# Side-chain replacements in a minibinder for a sigma-70 family sigma factor

The target, a sigma-70 family RNA polymerase sigma factor from Acidimicrobiia (possibly one domain of it): METGSDRDPRGPSEPARNAGGSFDGLFSARRVPMVRLATLLVGSPAIAEEVVQDAFVAVSERWDTVDRPDAYLRRSVINGCAGILRRRTIEQRYRAARLEVADDEIPEQLIDLRTALDRLTDRQRLVVVLRYFADLRDEEIAEVLGVRPGTVRSLAHRAIAALRGEME

The starting binder, 67 residues long: DDDDDDDDDEKLEAFINIVKKVFENLANLEIEELSKVFGPLTPEQVAKIRQKQRKAQEKFVKDIKNA

Here is the predicted structure of the unmutated complex.
């Protein structure tokens, strides 16, 4: 069941109606969804907006050479979030956990979900969010994490168990 | 599972309800936001967006229930 994902938009968010590939169109259609995704990953809307802004700069600089700019954008956001999670200090992690600012662009239900995901490790949360909310295949998640696909499956299994309240 | 009972089932069901509401809200937001960029979406385009979000929701809920 190999699909023509390489012909269609990267996921269901972009309708297939003779969409022109303009940067302004990409920005308008993708900025807010990418901020939501990044917020699930890093927990702070302010940090998420910075990651997304940097990703759009990267796409704009490569506009003439990028074959699939929406896929490039999504991967840039994901890699930026993963990098932040690897590098953030204890103080930055503590600050992110304590200082949650309400943002009208972030739905209350998404904040509730992010709070439930707080019981996961950063790697477990990456796997859950990427697999279920970004629709990445395990091979793609493995590339983001720098691990084998089997490790992604193990992380997913442990993450789901933690969300059920079952611990080893 | 042993003497595990209504409390754990209630917490699990509450989490599943959060997940369902998130995916429904994301579908609605995507439809609204794309409509502003590309103009009114056809019923087929709306159905495709909702189907993708429901498929993702069902995958996550299934994995949560089957863990």
């Amino acid at each position: 069941m190999e699909t023509g994902s390489d012909r269609d938009p990267r996921g269901p968010s972009e309708p297939a109606r003779n969409a022109g590939g303009s940067f302004d169109g990409l920005f308008s259609a993708r900025r807010v969804p990418m901020v939501r995704l990044a917020t699930l990953l890093v927990g702070s809307p302010a940090i998420a907006e910075e990651v997304v802004q940097d990703a759009f700069v990267a796409v704009s600089e490569r506009w003439d050479t990028v074959d699939r700019p929406d896929a490039y954008l999504r991967r840039s956001v994901i890699n930026g979030c993963a990098g932040i999670l690897r590098r953030r200090t204890i103080e930055q992690r503590y600050r992110a956990a304590r200082l949650e600012v309400a943002d009208d662009e972030i739905p209350e239900q998404l904040i509730d979900l992010r709070t439930a995901l707080d019981r996961l490790t950063d790697r477990q949360r990456l796997v859950v969010v990427l697999r279920y909310f970004a629709d990445l295949r395990d091979e793609e998640i493995a590339e983001v994490l720098g691990v084998r696909p089997g490790t992604v499956r193990s992380l997913a299994h442990r993450a789901i168990a933690a969300l059920r309240g079952e611990m080893e | 599972d042993d003497d595990d009972d209504d409390d754990d089932d209630e917490k699990l069901e509450a989490f599943i309800n959060i997940v369902k509401k998130v995916f429904e809200n994301l579908a609605n937001l995507e439809i609204e936001e794309l409509s502003k960029v590309f103009g009114p979406l056809t019923p087929e385009q709306v159905a495709k967006i909702r189907q993708k979000q429901r498929k993702a929701q069902e995958k996550f809920v299934k994995d949560i229930k089957n863990a």

The site is mostly helical and includes target residues 25–36, 107–117, 128–133 and 160–164, which the binder meets with two helices. Every structure and outcome here is computed rather than measured. Replacements are always in the binder, and each step is compared with the template, the best design so far, which begins as the starting binder.

1. E10A changes a residue with no steady target contact, V22A one resting on target Q109, L110 and L113, and E33S one salt-bridged to target R36. Do they leave predicted affinity intact? Yes, it is about the same, and the template stays. A22 touches only target L113, while S33 lies against target A29 and P33. Binder L29 gains target V32 and P33, which may offset the lost contacts.

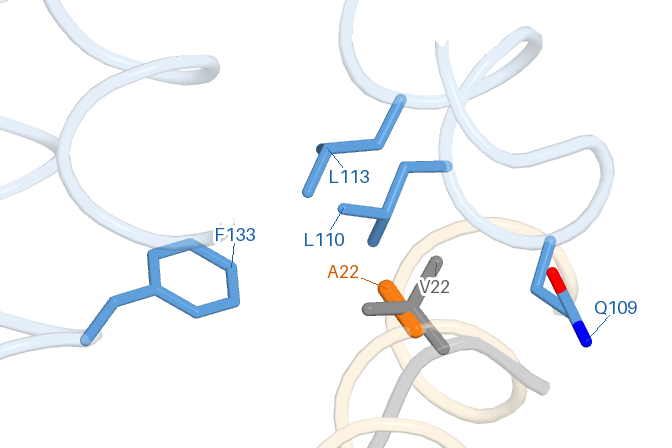
V22A beside target Q109, L110, L113 and F133, with the old side chain gray, the new one orange and target residues blue. These views use one predicted model apiece and draw its polar contacts as dashes; the discussion ignores those that don't recur across predictions.

2. I18L alters a contact with target D112 and L113, L34M a faint one with target A29 and R30, and A67L one with target I160. What do they do to predicted binding? Nothing notable, so the template stands. L18 adds target Q109, M34 grazes target R30, and L67 spreads over target H157, I160, A161 and R164. The binder's tip seems to have room for bulk, without evident benefit.

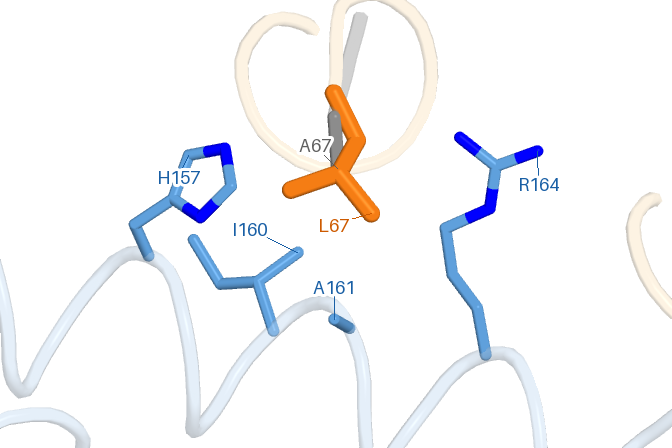
A67L with target H157, I160, A161 and R164.

3. L12Y, E33D and K59P replace residues that respectively lie against target R164, pair with target R36, and rest on target R131 and Y132. Would skipping this step mean missing a better predicted binder? No, it fares far worse, with no reliable bound structure. Proline lacks the backbone NH that a helix needs, so P59 may disrupt the second helix, though the other replacements could contribute.

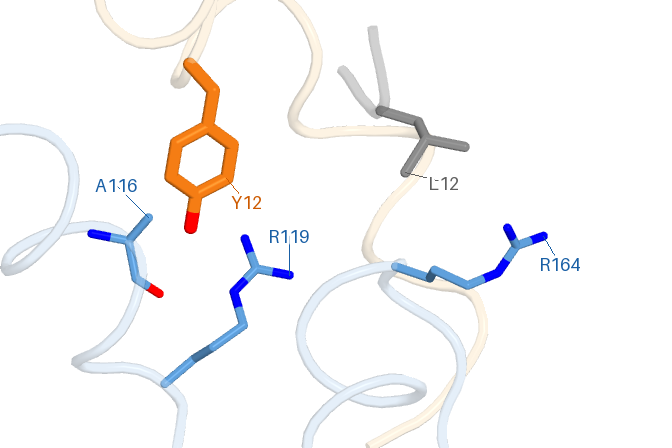
L12Y, laid onto the earlier design's pose, with target A116, R119 and R164.

4. F15A removes a ring nestled against target L113, A116 and L163, while I64T and K65A change residues that make backbone hydrogen bonds with target R164. Is predicted binding up, down or flat? Far down, and the binder cannot be placed with confidence. Backbone bonds need no particular side chain, so lost nonpolar bulk at 15, and perhaps 64, is the likelier cause.

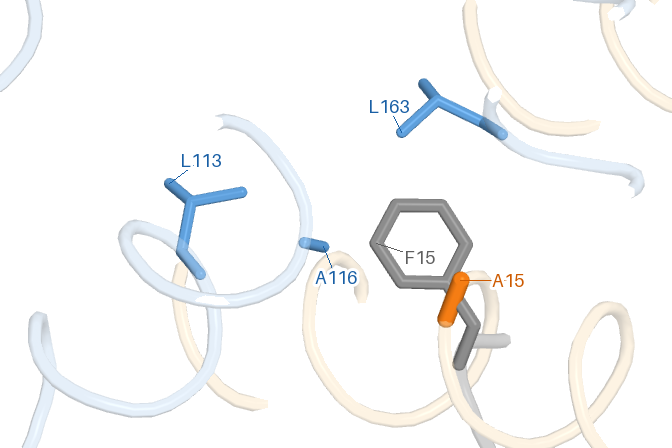
F15A with target L113, A116 and L163.

5. E10D and Q45E change residues without steady target contacts, and V37E changes one lying on target S28 and A29. Do they weaken predicted binding? Yes, greatly. D10 and E45 remain uninvolved, E37 only brushes target S28, and binder V22 loses target Q109. A carboxylate may be unwelcome at 37, close to target D24, but it is not tested alone.

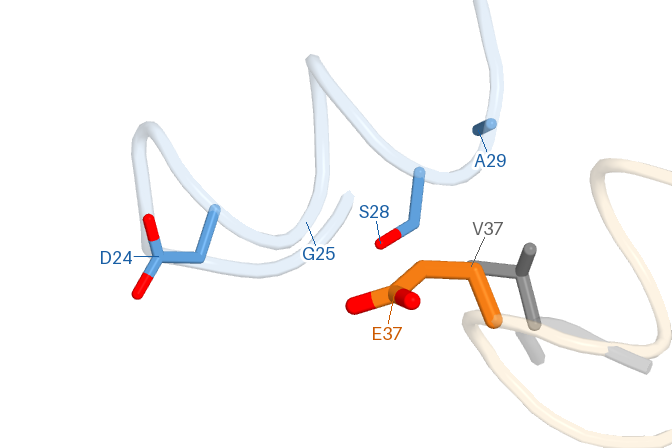
V37E with target D24, G25, S28 and A29.

6. K20R and V46I fall outside the interface, while E33H replaces the salt-bridge partner of target R36. What would you anticipate for predicted binding? A decline. H33 touches target V32 and hydrogen-bonds to the backbone of target S28, and binder K59 loses target R131. Since step 1 tolerates losing the same bridge, that loss alone is a weak explanation.

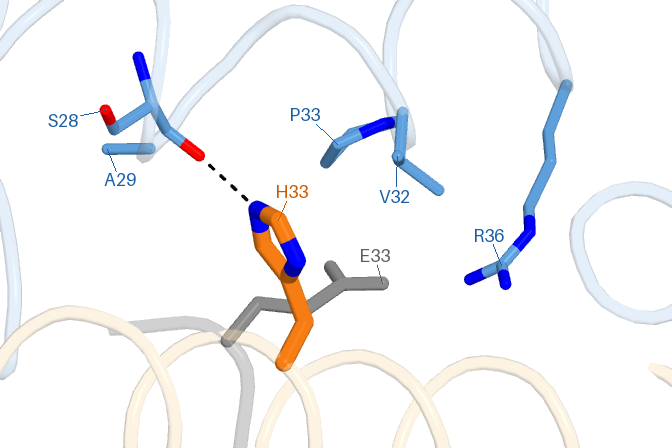
E33H with target S28, A29, V32, P33 and R36.

7. E30D changes a residue with no steady contact, E33A the partner of target R36, and D63A one hydrogen-bonded to target Y132. Does predicted affinity stay intact? No, it drops sharply. D30 grazes target P33, A33 meets target A29, and A63 touches target Y132 and I160. Alanine's methyl group cannot replace the hydrogen bond at 63, which may account for part of the drop.

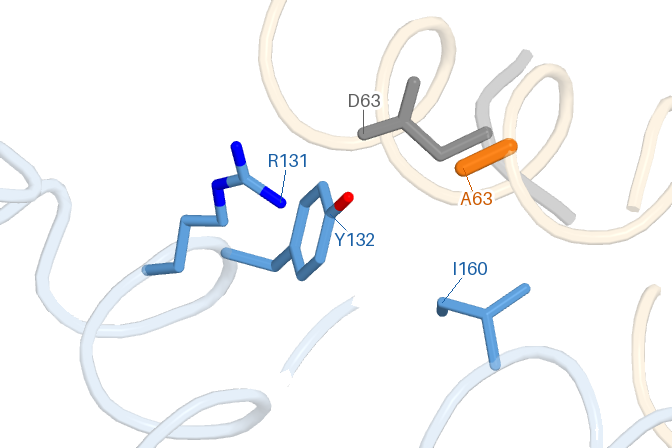
D63A with target R131, Y132 and I160.

8. L12D and L29F replace leucines lying against target R164 and R36, respectively, and L34F replaces one skimming target A29 and R30. What happens to predicted binding? It weakens greatly. D12 forms a salt bridge with target R164 but sits near the like charge of target E166. F29 covers target V32, P33 and R36, F34 meets target A29, and binder E33 loses its bridge. Repulsion and crowding may outweigh the added contacts.

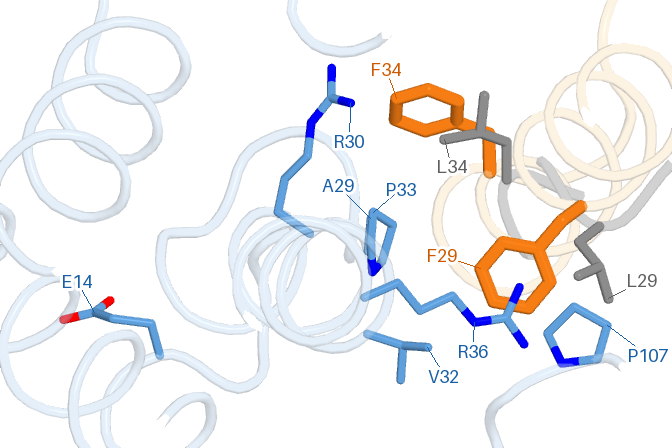
L29F and L34F with target E14, A29, R30, V32, P33, R36 and P107.

9. F15I changes the ring on target L113, A116 and L163, K59W the lysine on target R131 and Y132, and I64H a residue whose backbone bonds to target R164. Would leaving these out forfeit a better predicted binder? No, the result is far worse, with no dependable pose. As in step 4, positions 15 and 64 change together, suggesting that at least one is particular about shape or polarity, although bulky W59 could also interfere.

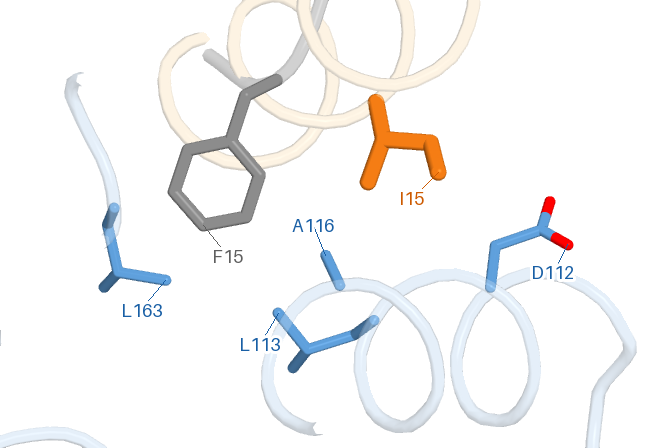
F15I, laid onto the earlier design's pose, with target D112, L113, A116 and L163.

10. E30L and L34E alter residues with little or no target contact, and F60T alters one set among target V128, Y132, F133, I160 and L163. Up, down or flat for predicted binding? Steeply down, with no trustworthy complex. Small, polar threonine probably cannot fill the hydrophobic pocket that the ring occupies.

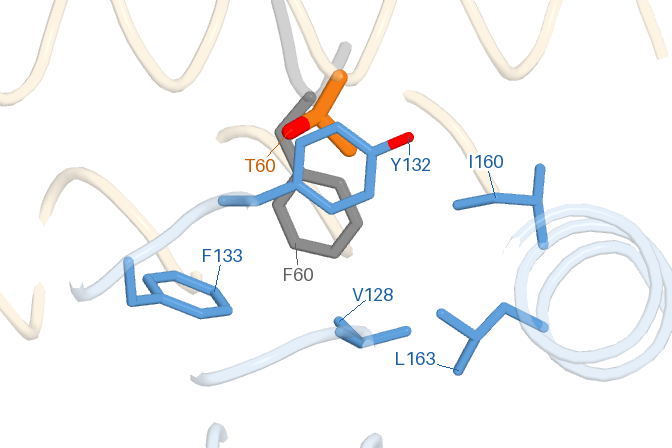
F60T with target V128, Y132, F133, I160 and L163.

11. L12Y changes the contact with target R164, F60A the ring in that same pocket, and A67K the contact with target I160. Do they weaken predicted binding? Yes, severely, and again no convincing pose emerges. An emptied pocket would fit step 10, but Y12 also appears in step 3 and may share the blame.

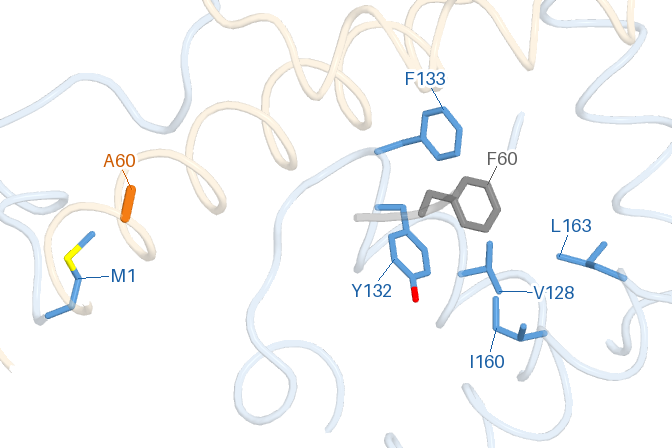
F60A, laid onto the earlier design's pose, with target M1, V128, Y132, F133, I160 and L163.

12. N25Q lengthens a residue grazing target P107 and Q109, E33P replaces the partner of target R36, and G39Q changes a loop residue with no steady contact. What outcome would you expect for predicted binding? A large decline. Q25 meets target P107 and hydrogen-bonds to target Q109, but the binder shifts, its P33 makes no steady contact, and its F15 loses target L163. Proline may distort the first helix, and the loop may need glycine's flexibility.

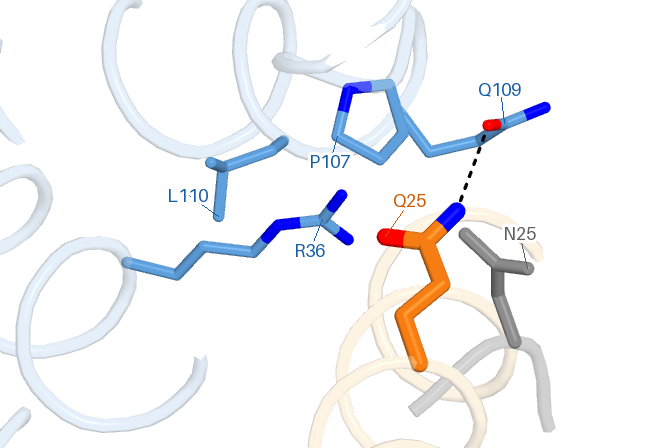
N25Q with target R36, P107, Q109 and L110.

13. L29E changes the leucine against target R36, V37G the valine on target S28 and A29, and I64L a residue bonded through its backbone to target R164. Is predicted affinity left intact? It actually increases, and this design becomes the template. E29 touches target V32 and takes over the salt bridge to target R36 from binder E33, while G37 makes only faint contact. L64 keeps the backbone bond and adds target I160 and L163. A better-placed charge and fuller hydrophobic packing are both plausible reasons.

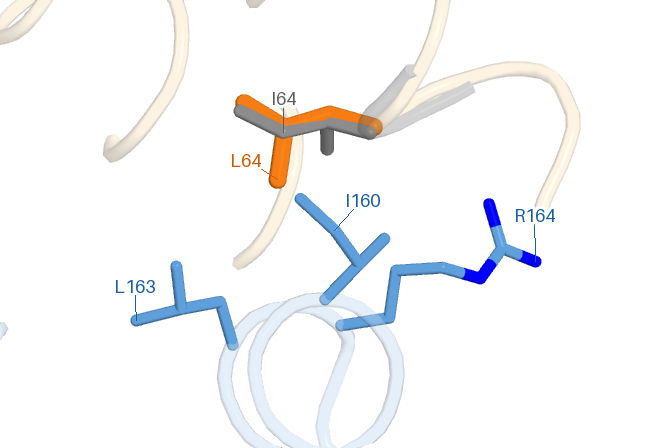
I64L with target I160, L163 and R164.

14. L12E alters the contact with target R164, E29Y the new bridge to target R36, and F60M the pocket-filling ring. What do they do to predicted binding? They weaken it greatly. E12 pairs with target R164 and touches target M167, but Y29 retains only target V32, and M60 only target Y132 and F133. Methionine is nonpolar, yet apparently a poor substitute for a broad ring, and the lost bridge may add to the cost.

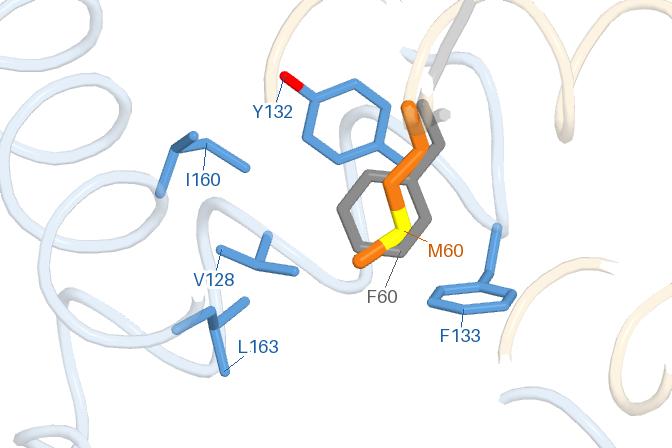
F60M with target V128, Y132, F133, I160 and L163.

15. E29L reverts the partner of target R36, L64I reverts the residue on target I160 and L163, and A67L enlarges one grazing target I160 and R164. Would passing over this step mean missing a better predicted binder? No, it is far worse. L29 barely reaches target R36, which pairs with binder E33 again, and I64 loses target L163. L67 makes the same contacts tolerated in step 2, so the reversions probably matter most, though their shares cannot be separated.

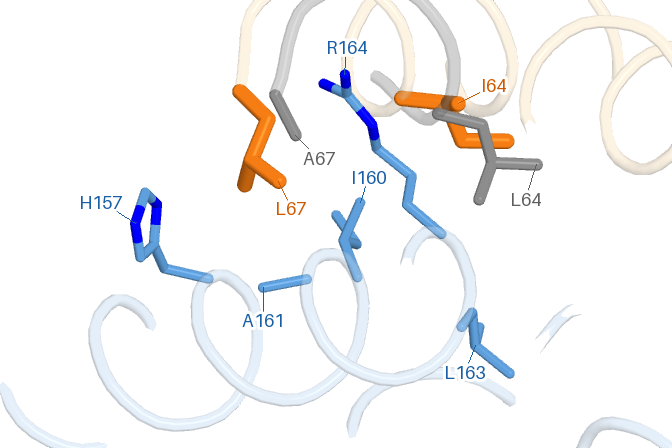
A67L and L64I with target H157, I160, A161, L163 and R164.

16. K21E changes a residue on target Q109, F23K one on target F133, and L26H one on target R36 and F133. Does predicted binding go up, go down or stay flat? It goes far down. E21 keeps its contact, and K23 still touches target F133 while hydrogen-bonding to the backbone of target Y132, but H26 only skims target L40 and F133. The exposed ring of target F133 likely prefers nonpolar neighbors.

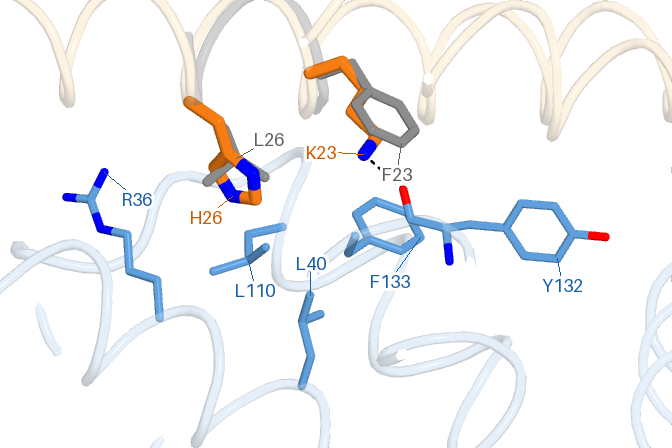
F23K and L26H with target R36, L40, L110, Y132 and F133.

17. L34F and G37Y enlarge residues lightly touching the target around A29, while F38L shrinks one lying on target G20, G25, L26 and A29. Do they weaken predicted binding? No, it looks about the same, and the template is kept. F34 meets target A29, and L38 has no steady contact. Y37 hydrogen-bonds to target S22 and covers target D24, G25 and S28, so one ring may be compensating for the loss of another.

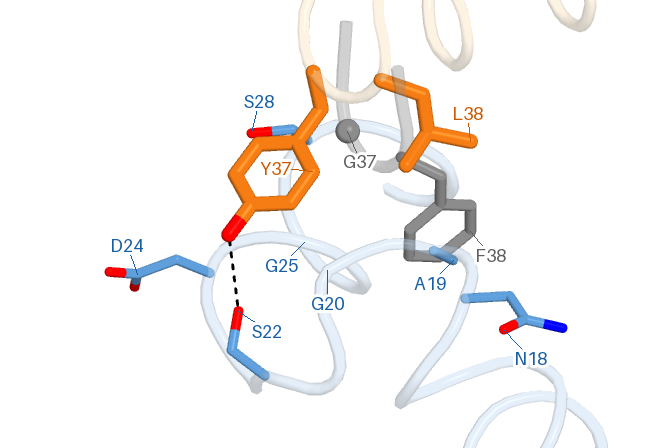
G37Y and F38L with target N18, A19, G20, S22, D24, G25 and S28.

18. D4G changes a residue away from the target, E33S one lying on target A29, V32 and P33, and L34A one brushing target A29 and R30. What would you anticipate for predicted binding? An improvement, making this the new template. S33 keeps target A29 and P33, A34 remains marginal, and G4 makes no steady contact. Binder F38 gains target R30, while binder E30 loses a salt bridge to it. Smaller side chains may let the helices settle together, but the contacts do not clearly explain the gain.

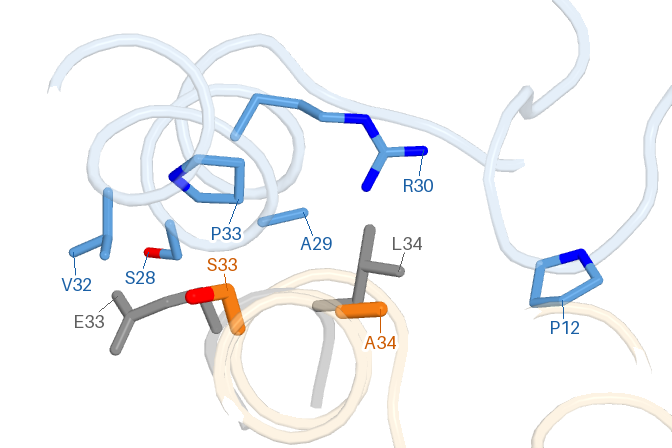
E33S and L34A with target P12, S28, A29, R30, V32 and P33.

19. F23Y adds a hydroxyl to the ring on target Y132 and F133, S33F enlarges the residue on target A29 and P33, and A34L enlarges one grazing target A29 and R30. Do they leave predicted affinity intact? No, it drops, and the template stays. Y23 hydrogen-bonds to the backbone of target Y132, F33 adds target V32, and L34 remains marginal. Binder E29 loses target V32 and binder F38 loses target R30, suggesting that the added bulk displaces neighboring contacts.

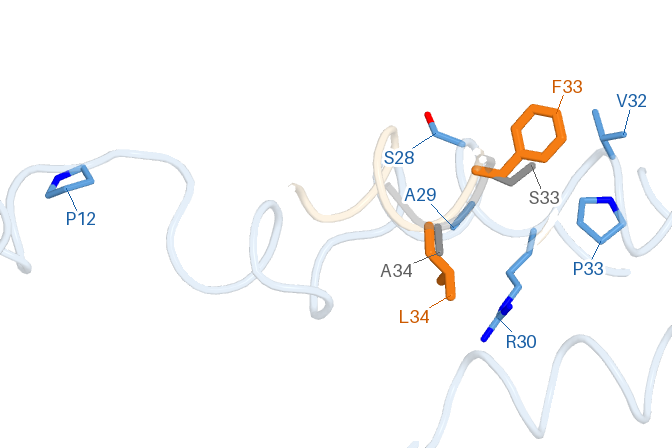
S33F and A34L with target P12, S28, A29, R30, V32 and P33.

The best design overall comes from step 18 and carries D4G, L29E, E33S, L34A, V37G and I64L. It is predicted to bind far better than the starting binder, with a confidently modelled interface.

Its sequence: DDDGDDDDDEKLEAFINIVKKVFENLANEEIESASKGFGPLTPEQVAKIRQKQRKAQEKFVKDLKNA

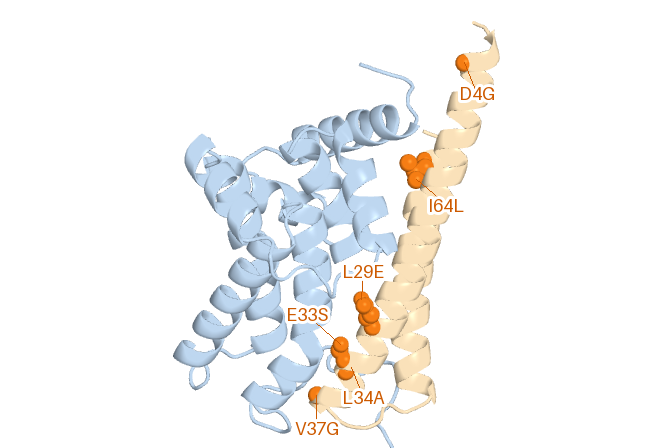
The whole final complex, with the target pale blue, the binder pale orange and side chains that differ from the start as orange spheres.

What does this target want? Replacements always come in threes, so each preference is an inference. The predictions favor a hydrophobic core: binder F60 among target V128, Y132, F133, I160 and L163, binder F15 on target L113, A116 and L163, and binder L64 on target L163. They also favor nonpolar F23 and L26 against target F133, and leucine at 12 against target R164.

Around that core, they favor binder E29 paired with target R36, binder D63 hydrogen-bonded to target Y132, and small residues at 33 and 34 that leave binder F38 resting on the target. Positions 18, 22 and 67 appear more forgiving, and 37 accommodates glycine or tyrosine.

The predictions argue against replacing the rings at 15 and 60, putting proline in either helix, or placing acidic residues at 12 or 37. An extra hydrogen bond or salt bridge does not by itself make a better predicted binder, particularly when existing packing is lost along the way.